Designing a minibinder for an LTD domain-containing protein

The target is an LTD domain-containing protein from Nitrososphaerota, possibly one domain of a longer chain. Its binding site combines beta strands with neighbouring loops. All structures and binding effects described here come from computation, and none has been measured.

Target sequence: MVAQMRHLRSYTIVSFLILILIGQTYSALGQAAPIANHVVINEADINPVGDDTKYPIDWVELYNPTASPVNVGGWTIGATTGLRQTYTMPSGTMLQSKQFLLVTYGPLWFPHAGAVIQLKSTSNTIIDQTPSLSDLQGGGGSWQRLDRWL

Starting binder, 92 residues: MAWLRRYRRSAGPLTNLAGRSFRQLDDGVWAQASYDPANRVYPVDVYEVVDGKLVLRMIIPFDEDELADVPEAERLRAALDRAEEIFERLSR

Here is the predicted structure of the unmutated complex.
Amino acid sequence: MVAQMRHLRSYTIVSFLILILIGQTYSALGQAAPIANHVVINEADINPVGDDTKYPIDWVELYNPTASPVNVGGWTIGATTGLRQTYTMPSGTMLQSKQFLLVTYGPLWFPHAGAVIQLKSTSNTIIDQTPSLSDLQGGGGSWQRLDRWL
Amino acid sequence: MAWLRRYRRSAGPLTNLAGRSFRQLDDGVWAQASYDPANRVYPVDVYEVVDGKLVLRMIIPFDEDELADVPEAERLRAALDRAEEIFERLSR
């Protein structure tokens, strides 16, 4: 699945820019990649690059791939392991259809080895989670979900 | 992260319209600091203006403890200052 999704994404990027007649139909390339029916963790960085000694800034990007707004107020974002802080979204936070939202938090938001990040609803139901992430060096890369929606 | 780009440093914070917690970070990008008593945090909400509407793009929260050394009356400004630094760093 991952290799197939990566393959699909690669063709999508190349075709998108030069084959307008294919357009965003495949674009999205209208190829048969599954589309989530819920808010997803789209991208995350558990150990961002920087020489900033004021505060570390781990971040998570959320994406609503659905056609409807979603109230994410009171939802939580946190790691499944260790004594790490969990962030709670402010009351009334709405994530519109196709909206990205980046949330920073720290220090101690995520461990740098073996972090599984979970997005949970107000009823503590897991809406989405990442694979186990590691970034002991703080190398400037982020984790990105391979099955993006265009 | 696709909407983020390098922003020039402001010449200084804009005084918000209500004298509280609102600052322009770049052309069409605004930040607002507030206090969330339920979670005891100071979220800084970053908006992009899209078609005349504010679209929430980023939340940069600071736990109350992170601002404990700042007098309470100055905490919203401090949150905005720190959030602007974070925004600039993430936008490069």
């Amino acid at each position: 699945m991952v290799a197939q999704m990566r393959h699909l994404r690669s063709y999508t990027i190349v075709s998108f820019l030069i084959l307008i007649l294919i357009g965003q139909t495949y674009s999205a390339l209208g190829q048969a990649a599954p589309i989530a029916n819920h808010v997803v963790i789209n991208e995350a960085d558990i150990n961002p690059v920087g020489d900033d000694t004021k505060y570390p800034i781990d971040w998570v990007e959320l994406y609503n791939p659905t056609a409807s707004p979603v109230n994410v107020g009171g939802w939580t974002i946190g790691a499944t392991t260790g004594l790490r802080q969990t962030y709670t979204m402010p009351s009334g936070t709405m994530l519109q259809s196709k909206q990205f939202l980046l949330v920073t938090y720290g220090p101690l938001w995520f461990p740098h080895a073996g972090a599984v990040i979970q997005l949970k609803s107000t009823s503590n139901t897991i809406i989405d989670q990442t694979p186990s992430l590691s970034d002991l060096q703080g190398g400037g890369g982020s984790w990105q979900r391979l099955d993006r929606w265009l | 992260m696709a909407w983020l780009r390098r922003y020039r440093r402001s010449a200084g914070p804009l005084t918000n319209l209500a004298g509280r917690s609102f600052r322009q970070l770049d052309d069409g990008v605004w930040a607002q600091a507030s206090y969330d008593p339920a979670n005891r945090v100071y979220p800084v909400d970053v908006y992009e203006v899209v078609d005349g509407k504010l679209v929430l793009r980023m939340i940069i929260p600071f736990d109350e403890d992170e601002l404990a050394d700042v007098p309470e009356a100055e905490r919203l400004r401090a949150a905005l200052d720190r959030a602007e630094e974070i925004f600039e760093r993430l936008s490069r």

Initially, binder strand 5 pairs through backbone hydrogen bonds with target L102 and T104, while binder helix 2 rests against target Y55 and I57. Mutations always refer to the binder. Each mutant is built from and compared with the current lead, beginning with this design.

Problem: What do the loop mutations M1W and D36L do?

Solution: The modelled interaction gets much weaker. Binder M1 packs against target W59 and L102, and binder D36 grazes target P90. The mutant has no reliable pose, so the cause is unclear.

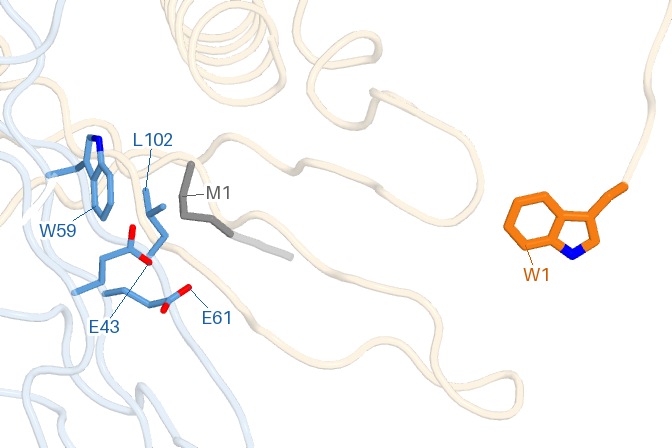
M1W near target W59 and L102, overlaid on the earlier pose, with the old side chain gray, the new one orange and target residues blue. Each close-up shows one of several predicted models, with close polar atoms joined by dashes; the text goes by what most predictions agree on, which may be fewer bonds.

Problem: What happens with I86V and R89Y in helix 2?

Solution: The modelled interaction gets stronger, making this the current lead. As the pose shifts, position 86 moves from target Y55 and I57 to P56. The tyrosine gives up arginine's salt bridge to target D52 but packs on G50 and I57, suggesting that this loop suits an aromatic ring.

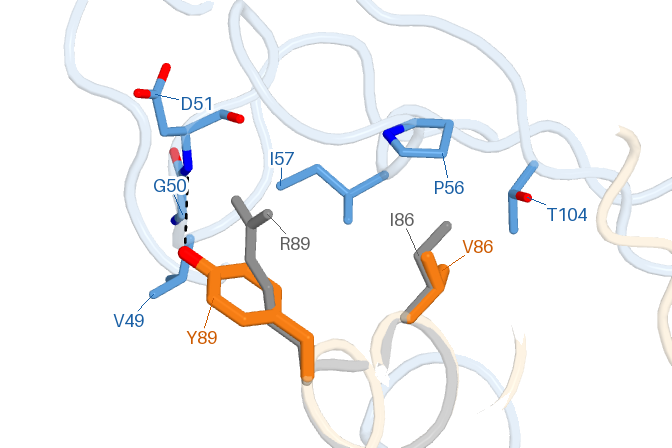
R89Y and I86V near target G50, P56 and I57, with the old binder overlaid on the new pose.

Problem: How do V50D, L90R and S91R fare?

Solution: They weaken the modelled interaction sharply. Binder L90 packs on target I57; in a shifted pose, arginine bonds to that residue's backbone and touches target W59. A charge may suit this nonpolar patch poorly, though the other two mutations, which lack steady contacts, could contribute.

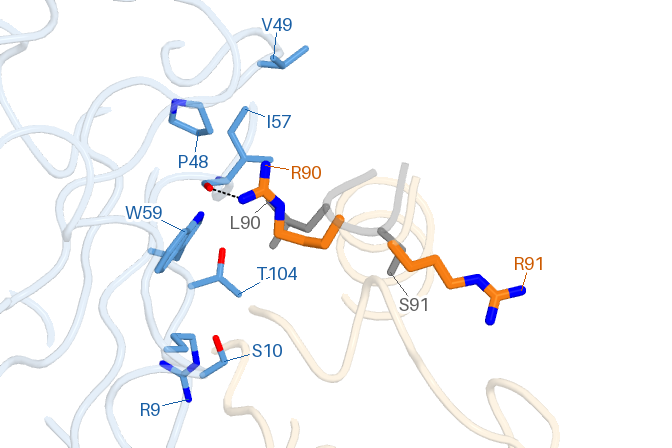
L90R and S91R near target I57 and W59.

Problem: What about A38K, E48K and V86I?

Solution: A weaker modelled interaction results. Loop position 38 still grazes target S91, strand position 48 stays out of contact, and position 86 still packs on target P56. The contacts do not explain the loss.

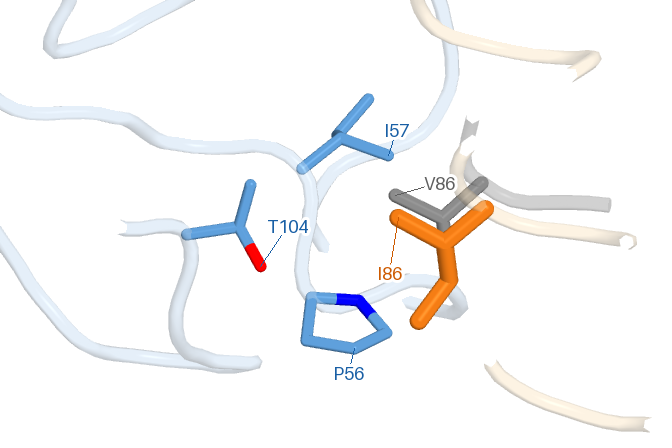
V86I near target P56 and I57.

Problem: What follows from R57M and F62L in strand 5?

Solution: The modelled interaction weakens. Methionine keeps the backbone pairing with target L102, while leucine loses phenylalanine's light touch on target P56. The pose shifts, and despite new hydrogen bonds to target T88 and Y55, contacts with target M89, P90 and S91 disappear, perhaps explaining the decline.

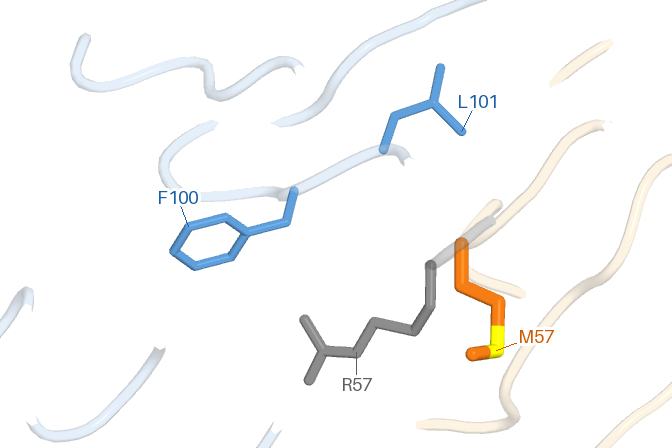
R57M near target F100 and L101.

Problem: How do I59V and I60T affect strand 5?

Solution: The modelled interaction is essentially unchanged, and the current lead stays. Valine preserves isoleucine's packing on target P90 and L101 and its backbone pairing. In a shifted pose, threonine turns a faint contact with target T104 into a hydrogen bond, without net benefit.

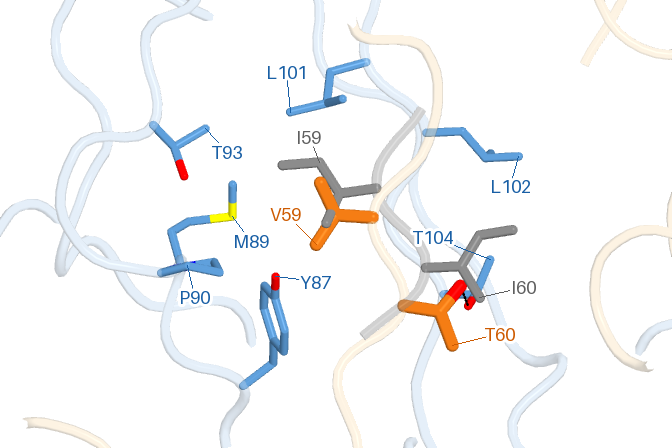
I59V and I60T near target P90, L101 and T104.

Problem: What do E48D and D63I bring?

Solution: The modelled interaction becomes far weaker, with no dependable pose. Binder E48 has no steady contact, but binder D63, in strand 5, packs against and hydrogen bonds to target Y105. Isoleucine's side chain cannot form that bond, a plausible cause.

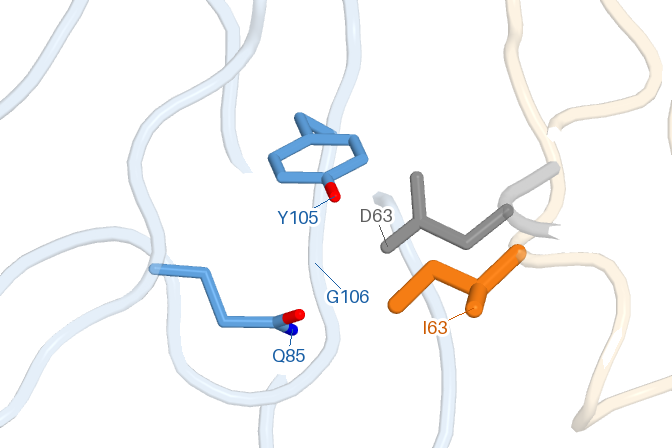
D63I near target Y105.

Problem: What happens with D36I and P61Y?

Solution: They leave the modelled interaction much weaker. Isoleucine packs on target P90 but loses aspartate's hydrogen bonds to target S91. Tyrosine, like the strand 5 proline it replaces, contacts target Y87 and Y105, yet the pose shifts and binder N39 leaves target T88 and M89. Lost polar bonds or added bulk could be responsible.

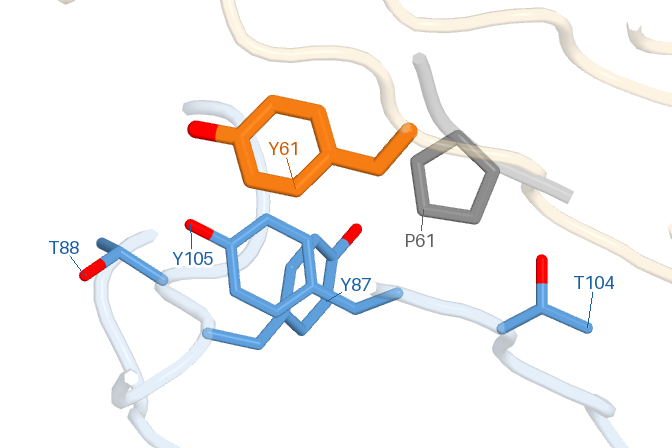
P61Y near target Y87 and Y105.

Problem: How do D26E, D36R and L90I fare?

Solution: The modelled interaction weakens greatly, and no credible pose emerges. Binder D26 has no steady contact, but the other mutations replace side chains that bond to target S91 and pack on target I57. Their effects cannot be separated.

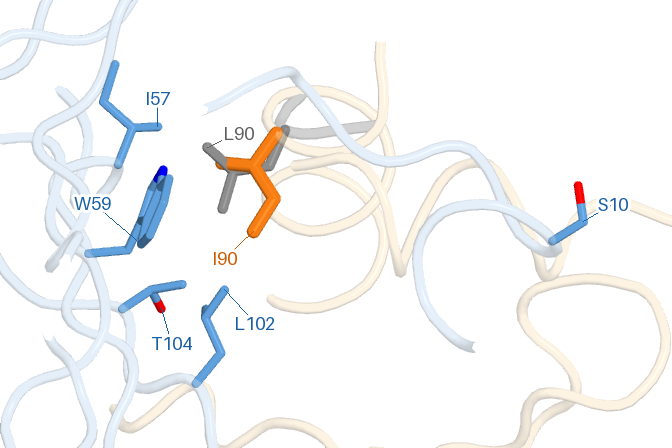
L90I near target I57 and W59.

Problem: What about D51G, V86A and L90I?

Solution: The result is a far weaker modelled interaction. Loop position 51 stays out of contact, and isoleucine keeps target I57 while adding T104. Alanine loses valine's packing on target P56, suggesting that it is too short.

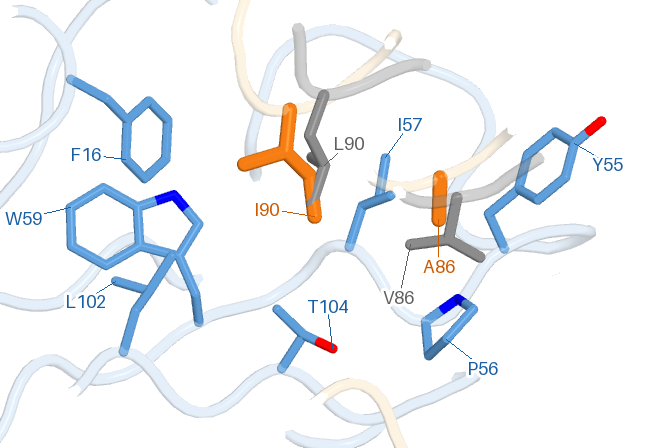
L90I and V86A near target P56, I57 and T104.

Problem: What do M58K and S91A do?

Solution: They make the modelled interaction much weaker, leaving the pose uncertain. Binder S91 has no steady contact, whereas binder M58, in strand 5, packs on target L102 and T104. Placing a charge against that leucine may be costly.

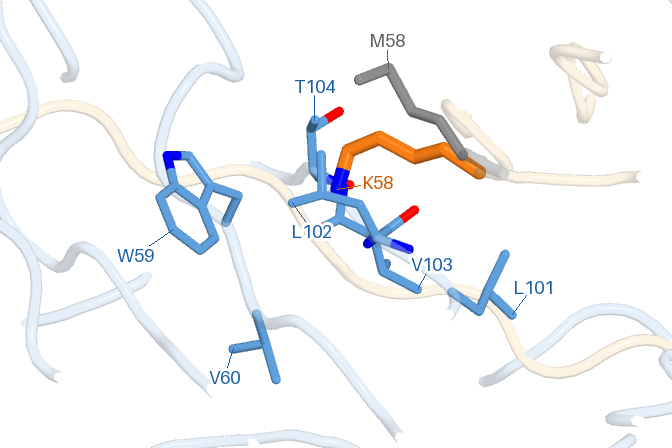
M58K near target L102 and T104, overlaid on the earlier pose.

Problem: What comes of E48A, I59W and I60S?

Solution: The modelled interaction gets weaker. Position 48 stays out of contact and serine bonds to target T104. Tryptophan keeps the backbone pairing and target P90, exchanging L101 for Y87, M89 and V103. Its bulk may drive the accompanying shift, which gains salt bridges to target E43 and E61 but breaks hydrogen bonds to target M89 and S91.

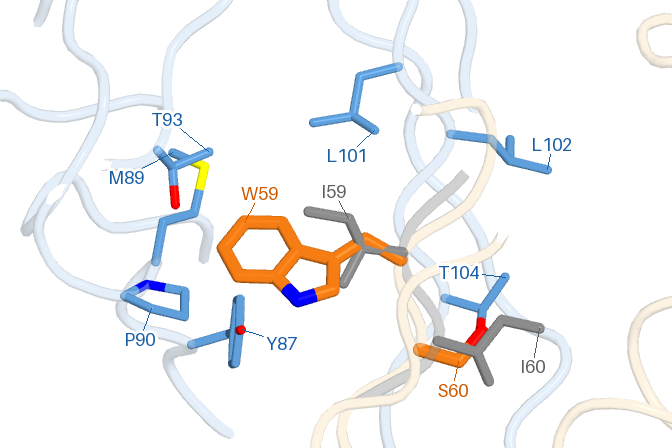
I59W and I60S near target Y87, P90 and T104.

Problem: How do D36E and S91A fare?

Solution: The modelled interaction strengthens, and this becomes the current lead. Glutamate keeps one of aspartate's hydrogen bonds, to the target S91 backbone, and adds packing on target P90. Alanine makes no steady contact, so the longer acid is the likelier contributor, although two contacts elsewhere lapse.

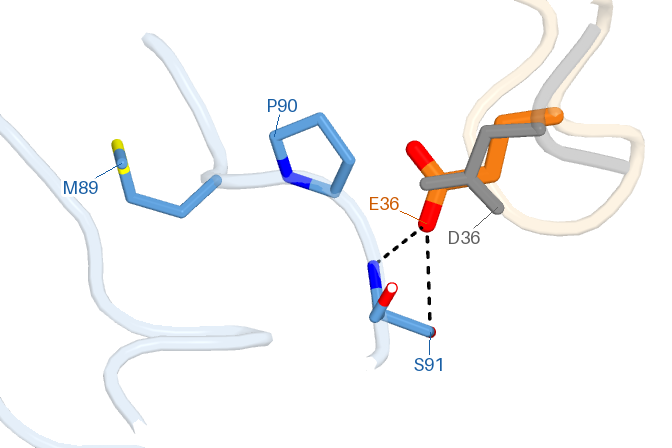
D36E near target P90 and S91.

Problem: What happens with M58A, A73E and R77A?

Solution: A stronger modelled interaction makes this the current lead. Alanine at 58 still packs on target L102, so methionine's length seems dispensable. Helix positions 73 and 77 have no steady contacts, and binder Y89 loses a hydrogen bond to target G50. The contacts leave the gain unexplained.

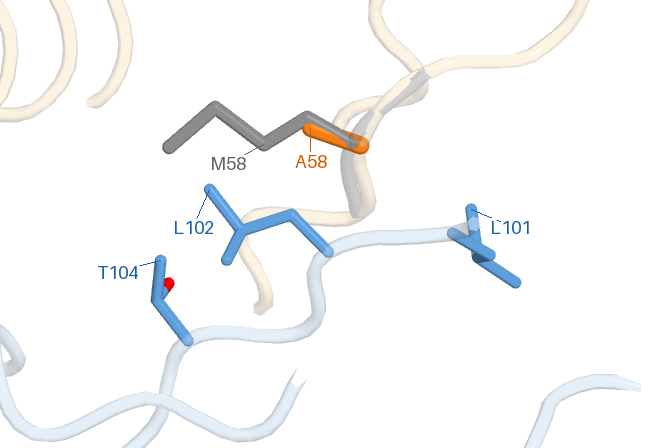
M58A near target L102 and T104.

Problem: What do R57M, P61Y and D63H do to strand 5?

Solution: The modelled interaction weakens steeply, with no trustworthy pose. In the current lead, binder R57 pairs with target L102, binder P61 packs on target Y87, T104 and Y105, and binder D63 bonds to target Y105. Two new rings may crowd those tyrosines.

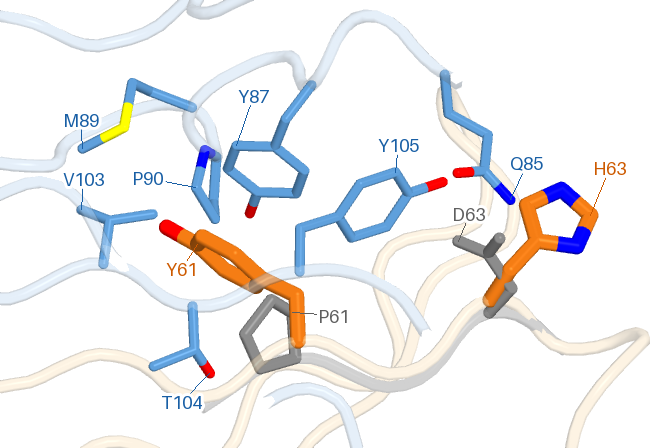
P61Y and D63H near target Y87 and Y105.

Problem: What about L56V and I59S?

Solution: The modelled interaction is much weaker and the pose unresolved. Both original strand 5 side chains pack on target L101, and binder I59 also covers target P90. Shortening both and making one polar probably strips away nonpolar contact.

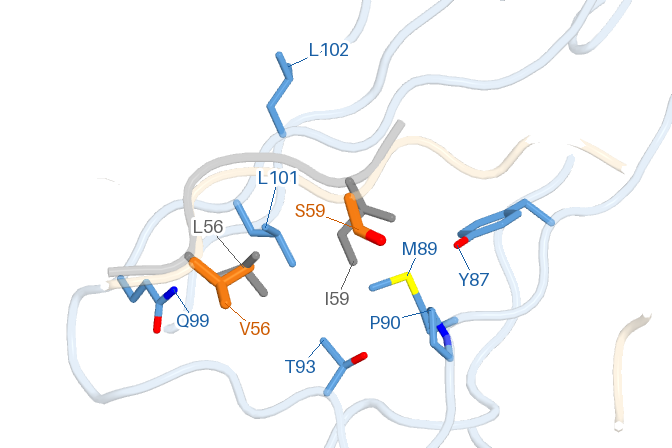
I59S and L56V near target P90 and L101, overlaid on the earlier pose.

Problem: How do N39R and D45Q fare?

Solution: They strengthen the modelled interaction, giving a new current lead. Arginine keeps asparagine's loop contact with target T88, and glutamine in strand 4 brushes target P90 and T93, where aspartate had no steady contact. Binder M1 gains packing on target W59 and L102, and binder E85 bonds to target Y55. These additions may together explain the gain.

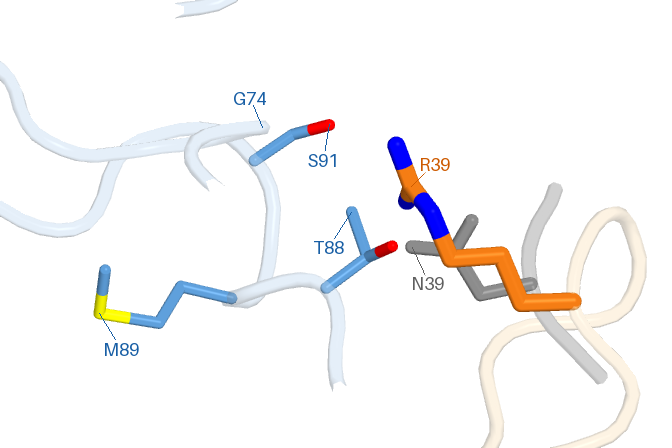
N39R near target T88 and M89.

This last mutant is the best overall, with a confidently modelled interface and a far stronger predicted interaction than the start. It carries D36E, N39R, D45Q, M58A, A73E, R77A, I86V, R89Y and S91A.

Final binder: MAWLRRYRRSAGPLTNLAGRSFRQLDDGVWAQASYEPARRVYPVQVYEVVDGKLVLRAIIPFDEDELADVPEEERLAAALDRAEEVFEYLAR

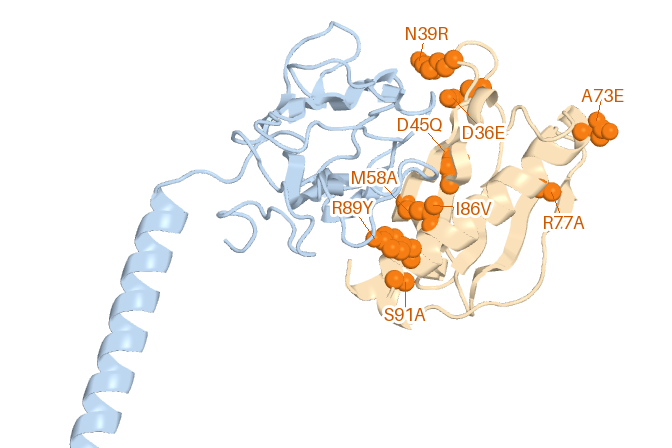
The final complex, with the target pale blue, the binder pale orange and changed side chains as orange spheres.

The predictions favor a binder strand paired with target L102 and T104, with leucine at binder position 56 and isoleucine or valine at 59 covering target L101. Alanine suffices at binder 58, while proline at 61 and aspartate at 63 suit target Y87 and Y105. On the binder helix, they favor valine at 86 and tyrosine at 89 against the target loop from V49 to I57, with leucine retained at 90. Glutamate at binder 36 and arginine at 39 suit the stretch from target T88 to S91.

The predictions disfavor charge at binder 58 or 90, large rings at 59 or 61, serine at 59, alanine at 86, and losing the acid at 36 or 63. Every mutant combines mutations, so these preferences remain inferences.